Designing a minibinder against a YdhG-like domain

The site on this YdhG-like domain-containing protein from Bacteroidota poses a mixed chemical problem. Its strands offer aromatic and other nonpolar side chains, while the surrounding loops present positive charges and exposed backbone. A binder has to cover the oily surface without stranding the polar groups beside it.

Target sequence: MIRIAEDFITNLPPGEKQLVEALRSIVLSCSPAFVEKLSYGVPYYFLHRRVCFIWPASAGAAGIDEGVLLGFCYGNLLSNEQGLLEIDGRKQVYMITIRELSDIKPELFCEIIHEAILVDEGFRKK

Starting binder, 64 residues with three helices: MSEREAVFAFMDRLEERSDEVDELLAAGDPEGLERAREILREIFAPVPGRSFEVVERELEEAAQ

Modelled complex:
Amino acid sequence: MIRIAEDFITNLPPGEKQLVEALRSIVLSCSPAFVEKLSYGVPYYFLHRRVCFIWPASAGAAGIDEGVLLGFCYGNLLSNEQGLLEIDGRKQVYMITIRELSDIKPELFCEIIHEAILVDEGFRKK
Amino acid sequence: MSEREAVFAFMDRLEERSDEVDELLAAGDPEGLERAREILREIFAPVPGRSFEVVERELEEAAQ
Repeated sequence: MIRIAEDFITNLPPGEKQLVEALRSIVLSCSPAFVEKLSYGVPYYFLHRRVCFIWPASAGAAGIDEGVLLGFCYGNLLSNEQGLLEIDGRKQVYMITIRELSDIKPELFCEIIHEAILVDEGFRKK
Repeated sequence: MSEREAVFAFMDRLEERSDEVDELLAAGDPEGLERAREILREIFAPVPGRSFEVVERELEEAAQ
């Protein structure tokens, strides 16, 4: 079992480290029930299912040369009222590309994450 | 499939198979772990990056 460890964050390029730390703080602030664990080498956040993830460019397979993705596993079920979720022809997983700290919109990101939590709540028993 | 198309589809394909991979890893038998490895290798093969090396390590640890 791999857990979120200082090694993951410590080994990131400096620009990614700052962004990942900021995003991680925002996600965890949205629910104390989130289970954080590494999946596929990057942090995923679980409730009933996978809710969201943080995927730095250095991990590869992200389609970006620099920065970090904040991804939503059921992005297609979110309203996207903020206009921030990038679809790029995907059917389900939508993302926000963060290249610098000013791209982080804590209040708006929390709105999206809270909506994703409500979507996940629908997976419980119904 | 072009590299761009593979990256577009990658996250959806990964999420599509993630429950199956999780169940195979949780079961922990050698056949299931090999199946999980093959699924992930197929998904990661068309995209660049080093994240599959970390996935290989996760699979090795799950086998213990």

Nothing here is measured, as both structures and binding outcomes come from computational prediction. Each variant is made from, and compared with, the working design, meaning the best so far.

Binder Phe44, in helix 2, only grazes target Tyr40. Does F44Y bring about stronger binding? Yes, binding is predicted to strengthen, and the replacement is kept. The tyrosine lightly brushes target Tyr40, Trp55 and Ala61. Its hydroxyl may suit a partly exposed edge, though such faint contacts explain little.

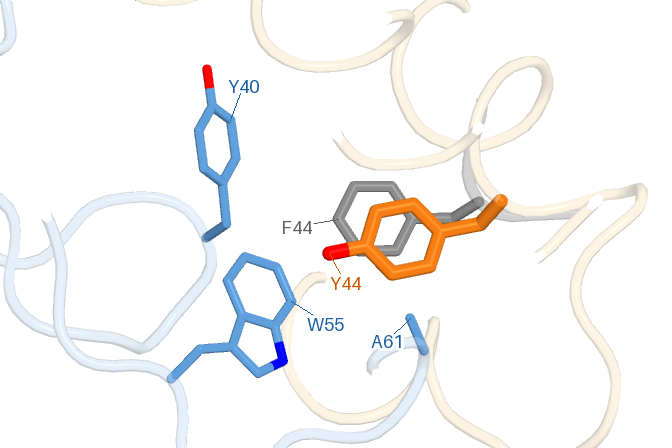
F44Y beside target Tyr40, Trp55 and Ala61, with the old side chain gray, the new one orange and target residues blue. The close-ups each come from a single predicted structure, whose polar contacts are dashed; only those that persist from model to model count as bonds in the text.

In helix 1, binder Phe8 lies against target Asp88, with a backbone hydrogen bond to Arg90, while binder Met11 rests on target Phe53, Trp55, Val93 and Met95. Would you expect F8W with M11F to improve, impair or maintain binding? The pair likely improves it, and both are carried forward. Trp8 spreads over target Asp88, Gly89 and Arg90, and Phe11 adds target Ala62 and Leu69 to the methionine's partners. The larger rings plausibly cover the loop and fill the nonpolar patch more fully, but their shares cannot be separated.

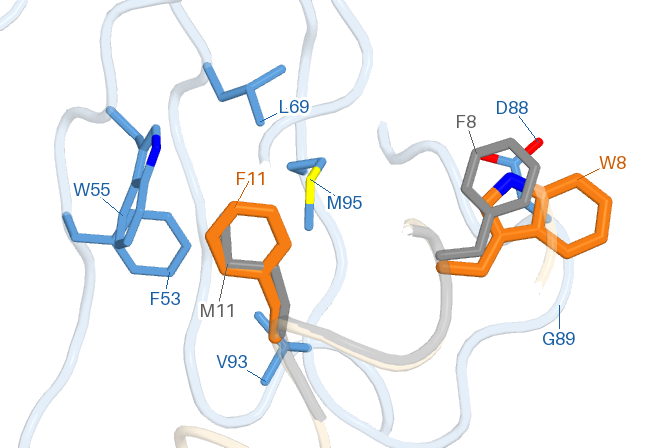
F8W and M11F with target Phe53, Trp55, Leu69, Asp88, Gly89, Val93 and Met95.

Binder Ala9, in helix 1, makes no lasting target contact. Can you tell whether A9E improves or worsens binding? Neither; it looks neutral in the prediction and is set aside. The glutamate also finds no partner, although binder Val7 now touches target Ala62.

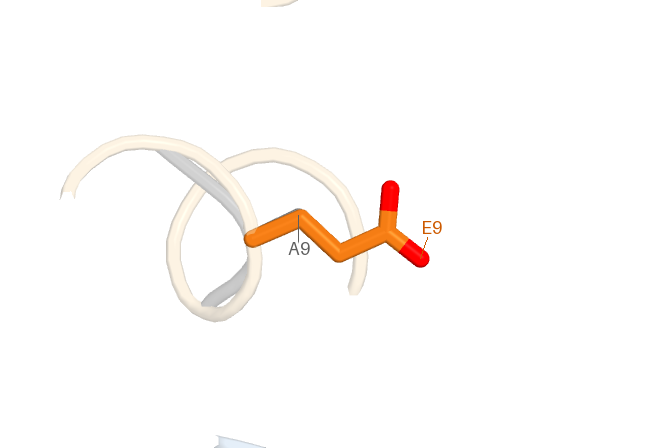
A9E, with no target residue near enough to draw.

Neither binder Arg17 in helix 1 nor Val54 in helix 3 steadily touches the target in the working design. Is binding impaired by R17A with V54E? No, predicted binding is preserved, and the working design stands. Ala17 stays out of contact, while Glu54 forms a salt bridge with target Arg3. Exposed charge pairs often yield little, since water already satisfies both partners.

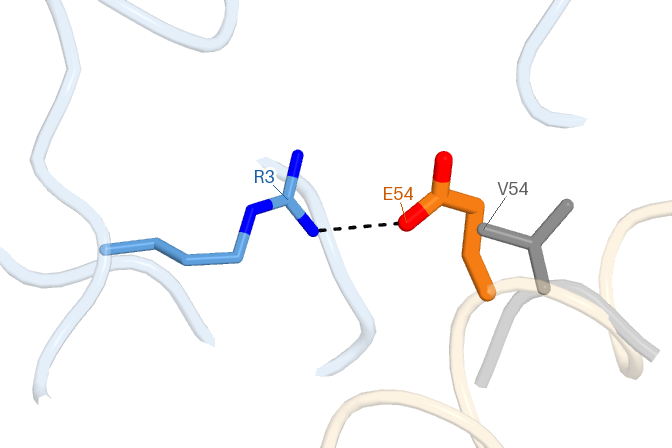
V54E with target Arg3.

In helix 1, binder Asp12 rests against target Arg90 and Lys91 and hydrogen-bonds to the backbone of Lys91, Gln92 and Val93. Binder Ser18 touches and hydrogen-bonds to target Arg50. After D12Y and S18Q, does the binder bind more or less avidly? Far less avidly, the prediction suggests, so both are dropped. The binder can no longer be placed reliably. Tyrosine probably cannot reproduce the compact carboxylate's hold on the loop, though Gln18 may also contribute.

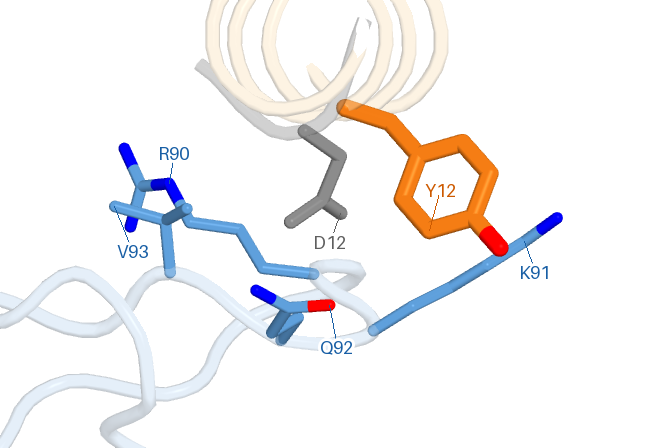
D12Y overlaid on the earlier design's pose, near target Arg90, Lys91, Gln92 and Val93.

Binder Leu40 in helix 2 and Val55 in helix 3 both lean on target Tyr40. Does L40K with V55F affect binding? It seems to: predicted binding weakens sharply, and neither is kept. Lys40 still meets the ring, Phe55 loses touch, and binder Ser18 shifts its hydrogen bond from target Arg50 to Tyr40. Either replacement could disturb the nonpolar cradle around that tyrosine.

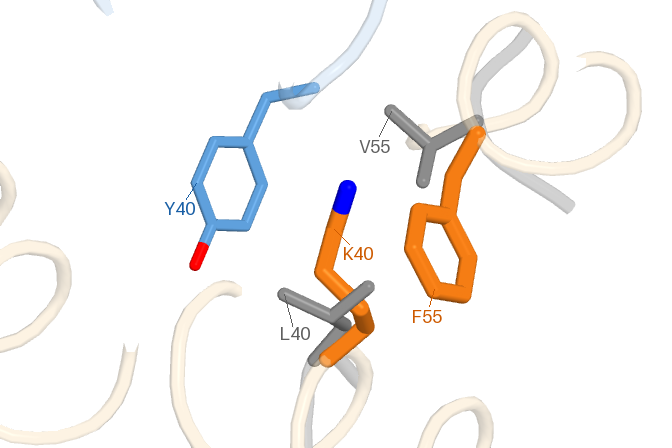
L40K and V55F around target Tyr40.

Binder Arg17 has no steady partner on the target. Does R17A alone strengthen binding? No; predicted binding matches the working design, which is retained. Alanine makes no contact either, and minor new contacts at binder Asp12 and Ser18 bring no evident benefit. This also suggests that R17A was not masking a gain from V54E earlier.

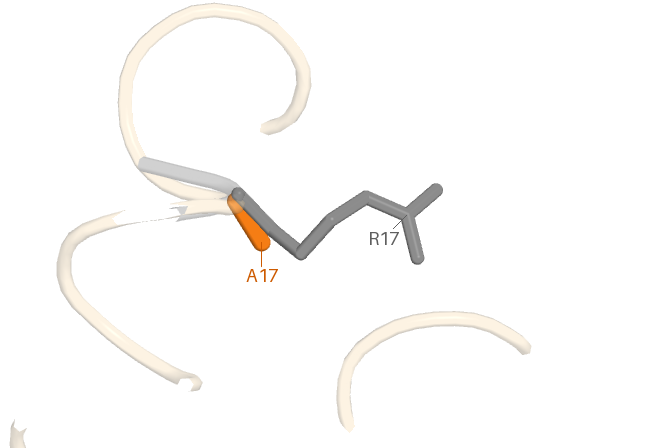
R17A, with no target residue within drawing range.

Binder Leu14, in helix 1, sits against target Tyr40 and Trp55. What is your estimate for L14W: improved, impaired or maintained binding? Likely impaired, and severely, so leucine stays. The prediction yields no trustworthy arrangement of the complex. The bulky indole probably overfills the space beside the two target rings.

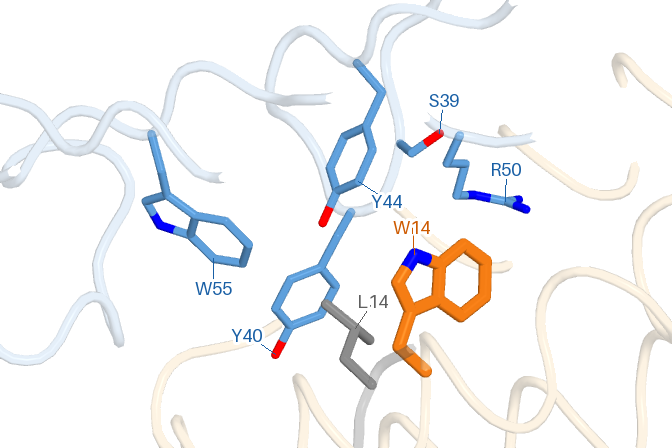
L14W among target Ser39, Tyr40, Tyr44, Arg50 and Trp55.

Binder Asp12 holds the backbone of target Lys91 to Val93, while binder Pro48, in a loop, just brushes target Ala61. Does D12W with P48L improve or worsen binding? It worsens predicted binding greatly and is discarded. Again no dependable pose emerges. Losing proline could loosen the binder's loop, but a second large decline with a ring at position 12 points toward the lost aspartate.

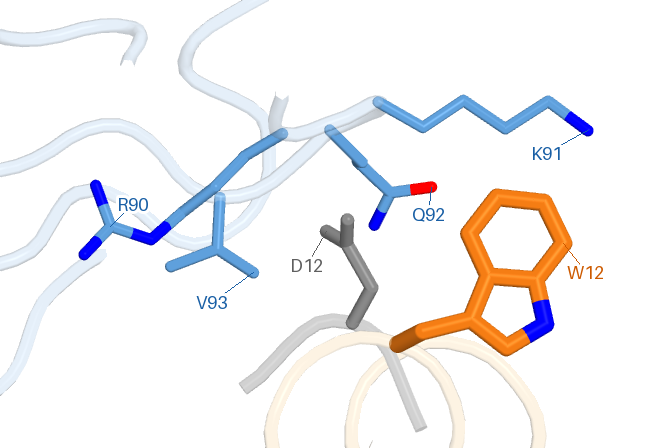
D12W near target Arg90, Lys91, Gln92 and Val93.

Binder Leu40 contacts target Tyr40, and binder Glu58, in helix 3, hydrogen-bonds to the backbone of target Gly41. Is binding impaired by L40F with E58D? Yes, in the prediction, so neither is adopted. Phe40 still touches target Tyr40, and Asp58 bonds to that residue's backbone instead. Binder Asp12, Glu15 and Ser51 lose contacts with target Arg90, Cys73 and Gly60, respectively. The larger ring or the shorter acid may shift how the binder sits.

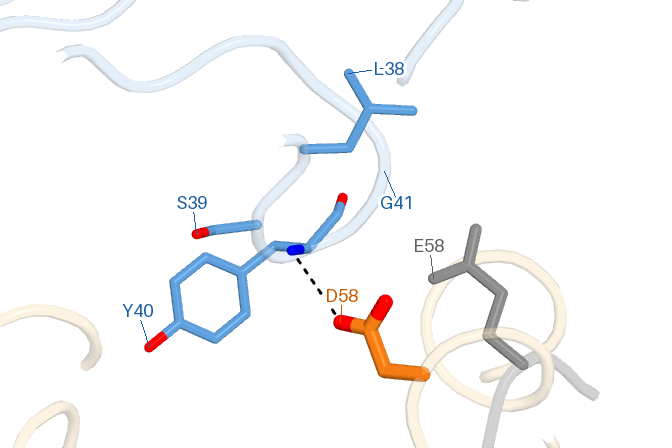
E58D, with the old binder overlaid on the new pose, beside target Leu38, Ser39, Tyr40 and Gly41.

Binder Leu14 is still nestled against target Tyr40 and Trp55. After L14Y, is binding more or less avid? Much less avid, according to the prediction, and leucine remains. As with tryptophan, no reliable complex results. Both single replacements suggest that this space suits a branched aliphatic side chain better than a large, rigid ring.

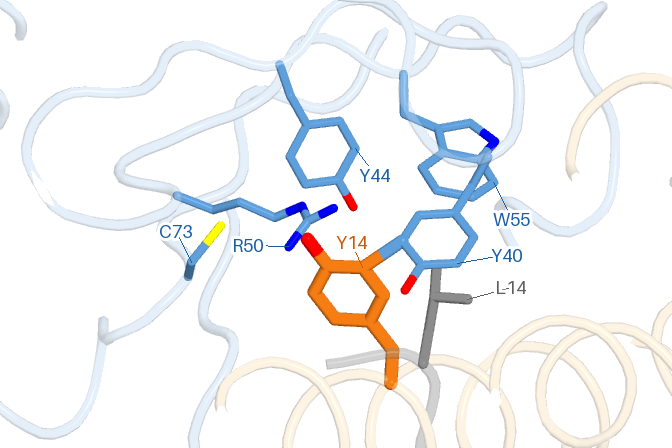
L14Y among target Tyr40, Tyr44, Arg50, Trp55 and Cys73.

Binder Leu40 meets target Tyr40, while in the binder's loop Val47 rests on target Ala61 and Pro48 skims it. Do L40E, V47I and P48R together affect binding? They seem to: predicted binding falls steeply, and all are dropped. Glu40 and Ile47 keep the old partners, but Arg48 has none. Binder Ser18 again trades target Arg50 for Tyr40, and contacts with target Gly60 and Gly63 disappear. Charge beside the tyrosine may be costly, though the loop replacements could also be responsible.

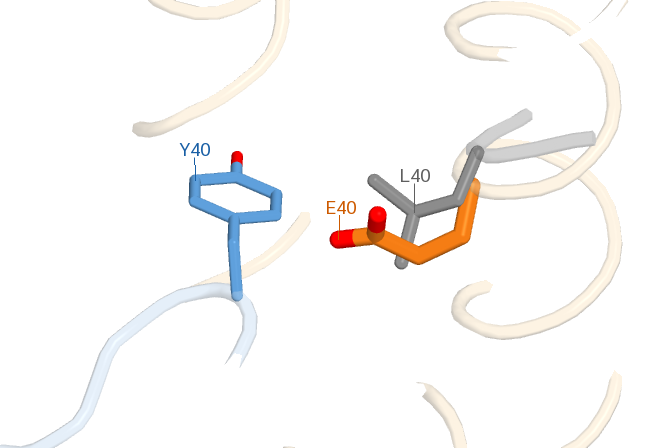
L40E against target Tyr40.

Binder Ser51, in the loop, touches target Gly60 and Ala61. Does S51T give stronger binding? No; the prediction is about level, so serine stays. Threonine lies against target Ala59 and Gly60, apparently exchanging one small contact for another.

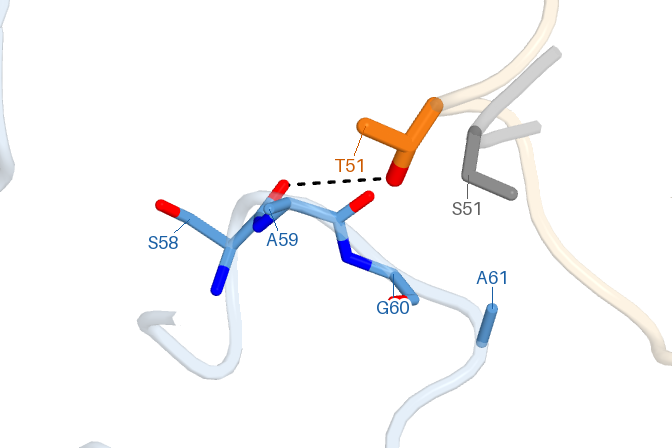
S51T beside target Ser58, Ala59, Gly60 and Ala61.

In helix 1, binder Glu15 forms a salt bridge with target Arg50 and touches Cys73 and Val93, while binder Val21 grazes target Tyr40. Would E15F with V21I improve, impair or maintain binding? The pair likely maintains it and is not carried forward. Phe15 covers target Cys73, Tyr74, Gln92 and Val93, Ile21 settles onto target Tyr40, and binder Asp12 loses touch with target Arg90. Added packing may simply offset the lost salt bridge.

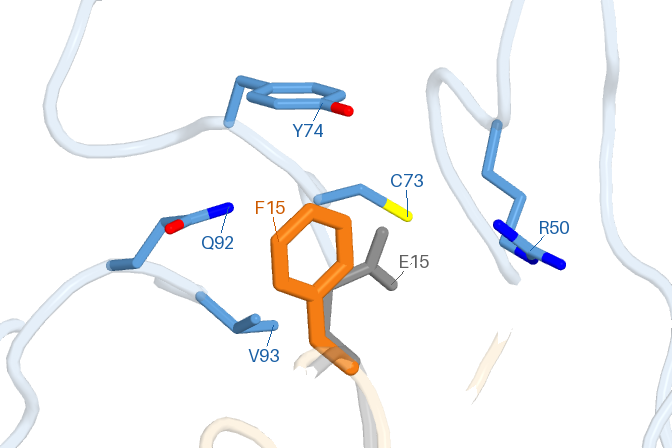
E15F with target Arg50, Cys73, Tyr74, Gln92 and Val93.

Binder Glu15 still pairs with target Arg50 beside Cys73 and Val93, and binder Ser51 touches target Gly60 and Ala61. Can you tell whether E15L with S51L improves or worsens binding? Neither; predicted binding holds steady, and the working design is unchanged. Leu15 contacts target Cys73, Gln92 and Val93, while Leu51 loses contact. Both replacements may be neutral, or their effects may cancel.

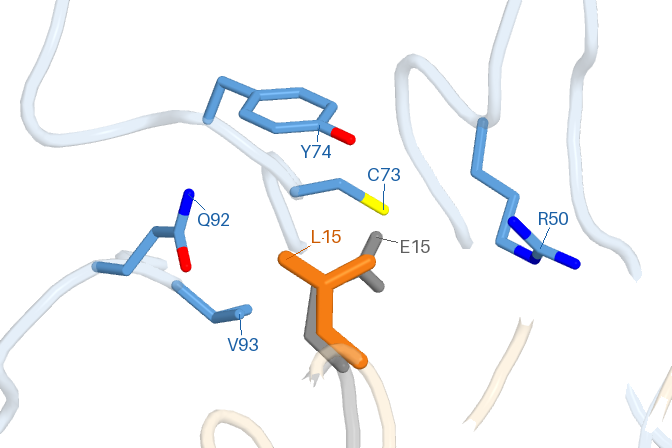
E15L alongside target Arg50, Cys73, Tyr74, Gln92 and Val93.

Binder Glu15 has those same partners, while the binder's own Arg50, in its loop, and Val54 lack steady ones. Is binding impaired by E15L, R50A and V54E together? Not at all; predicted binding is enhanced, and all three are kept. Leu15 lies against target Cys73, Tyr74, Gln92 and Val93, Ala50 meets target Ala61, and Glu54 pairs with target Arg3 and touches Gly41. Target Arg50 loses its bonds to binder Glu15, Ser18 and Asp19. Better nonpolar fit and less positive charge facing a basic site may outweigh those losses. E15L and V54E each appeared earlier in neutral variants, but R50A is never tested alone, so no single replacement earns the credit.

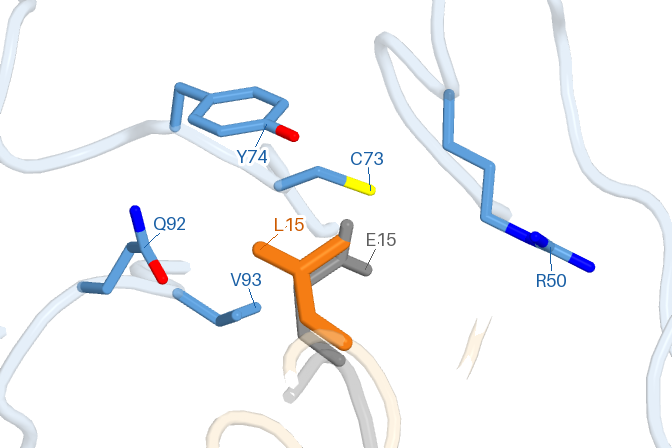
E15L shown with target Arg50, Cys73, Tyr74, Gln92 and Val93.

Binder Asp19 and Leu25, both in helix 1, have no lasting target contacts in the working design. After D19P and L25I, does the binder bind more or less avidly? More avidly, the prediction suggests, and both are retained. Neither new residue steadily touches the target, so contacts do not explain the gain. Proline often bends a helix, but any such effect here is conjecture.

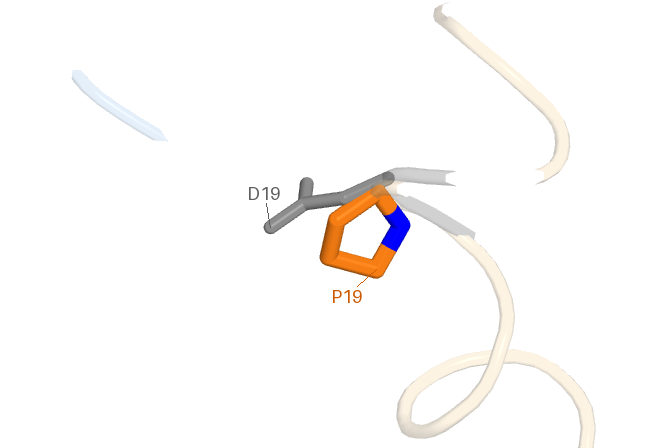
D19P, with no target residue close enough to show.

This last variant is the best overall, combining F8W, M11F, E15L, D19P, L25I, F44Y, R50A and V54E. Its modelled interface is confident, and it is predicted to bind far better than the starting design.

Final sequence: MSEREAVWAFFDRLLERSPEVDELIAAGDPEGLERAREILREIYAPVPGASFEEVERELEEAAQ

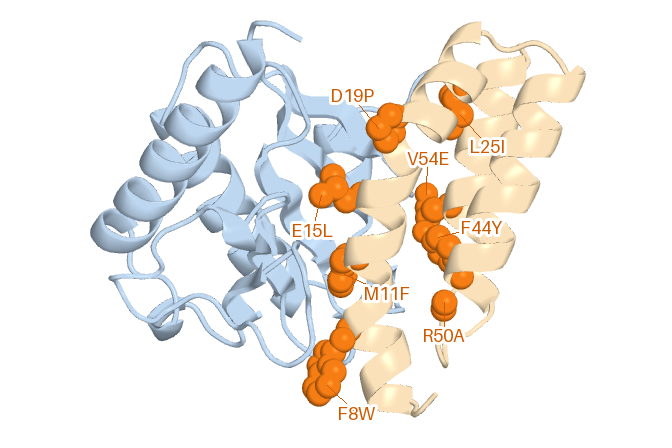
The final complex, with the target pale blue, the binder pale orange and side chains that differ from the start as orange spheres.

For this target, the predictions favor a binder whose first helix carries most of the interface. They favor phenylalanine at binder position 11, on the patch around target Phe53, Trp55 and Met95, together with tryptophan at 8 over target Asp88 to Arg90. Binder Phe10 also covers target Trp55. Position 12 appears to need a small hydrogen-bond acceptor, aspartate, for the backbone of target Lys91 to Val93. Position 14 suits leucine, and position 15 accepts a nonpolar side chain over target Cys73 and Val93.

Around that center, the predictions favor tyrosine at binder position 44 and leucine at 40, facing target Tyr40. The best design also pairs binder Asp22 with target Arg50 and binder Glu54 with target Arg3, while binder Glu58 hydrogen-bonds to the backbone of target Tyr40. The clearest thing to avoid is a large ring at binder position 14. Rings at 12 and charge or extra bulk at 40 also accompany weaker predicted binding, although always alongside other replacements.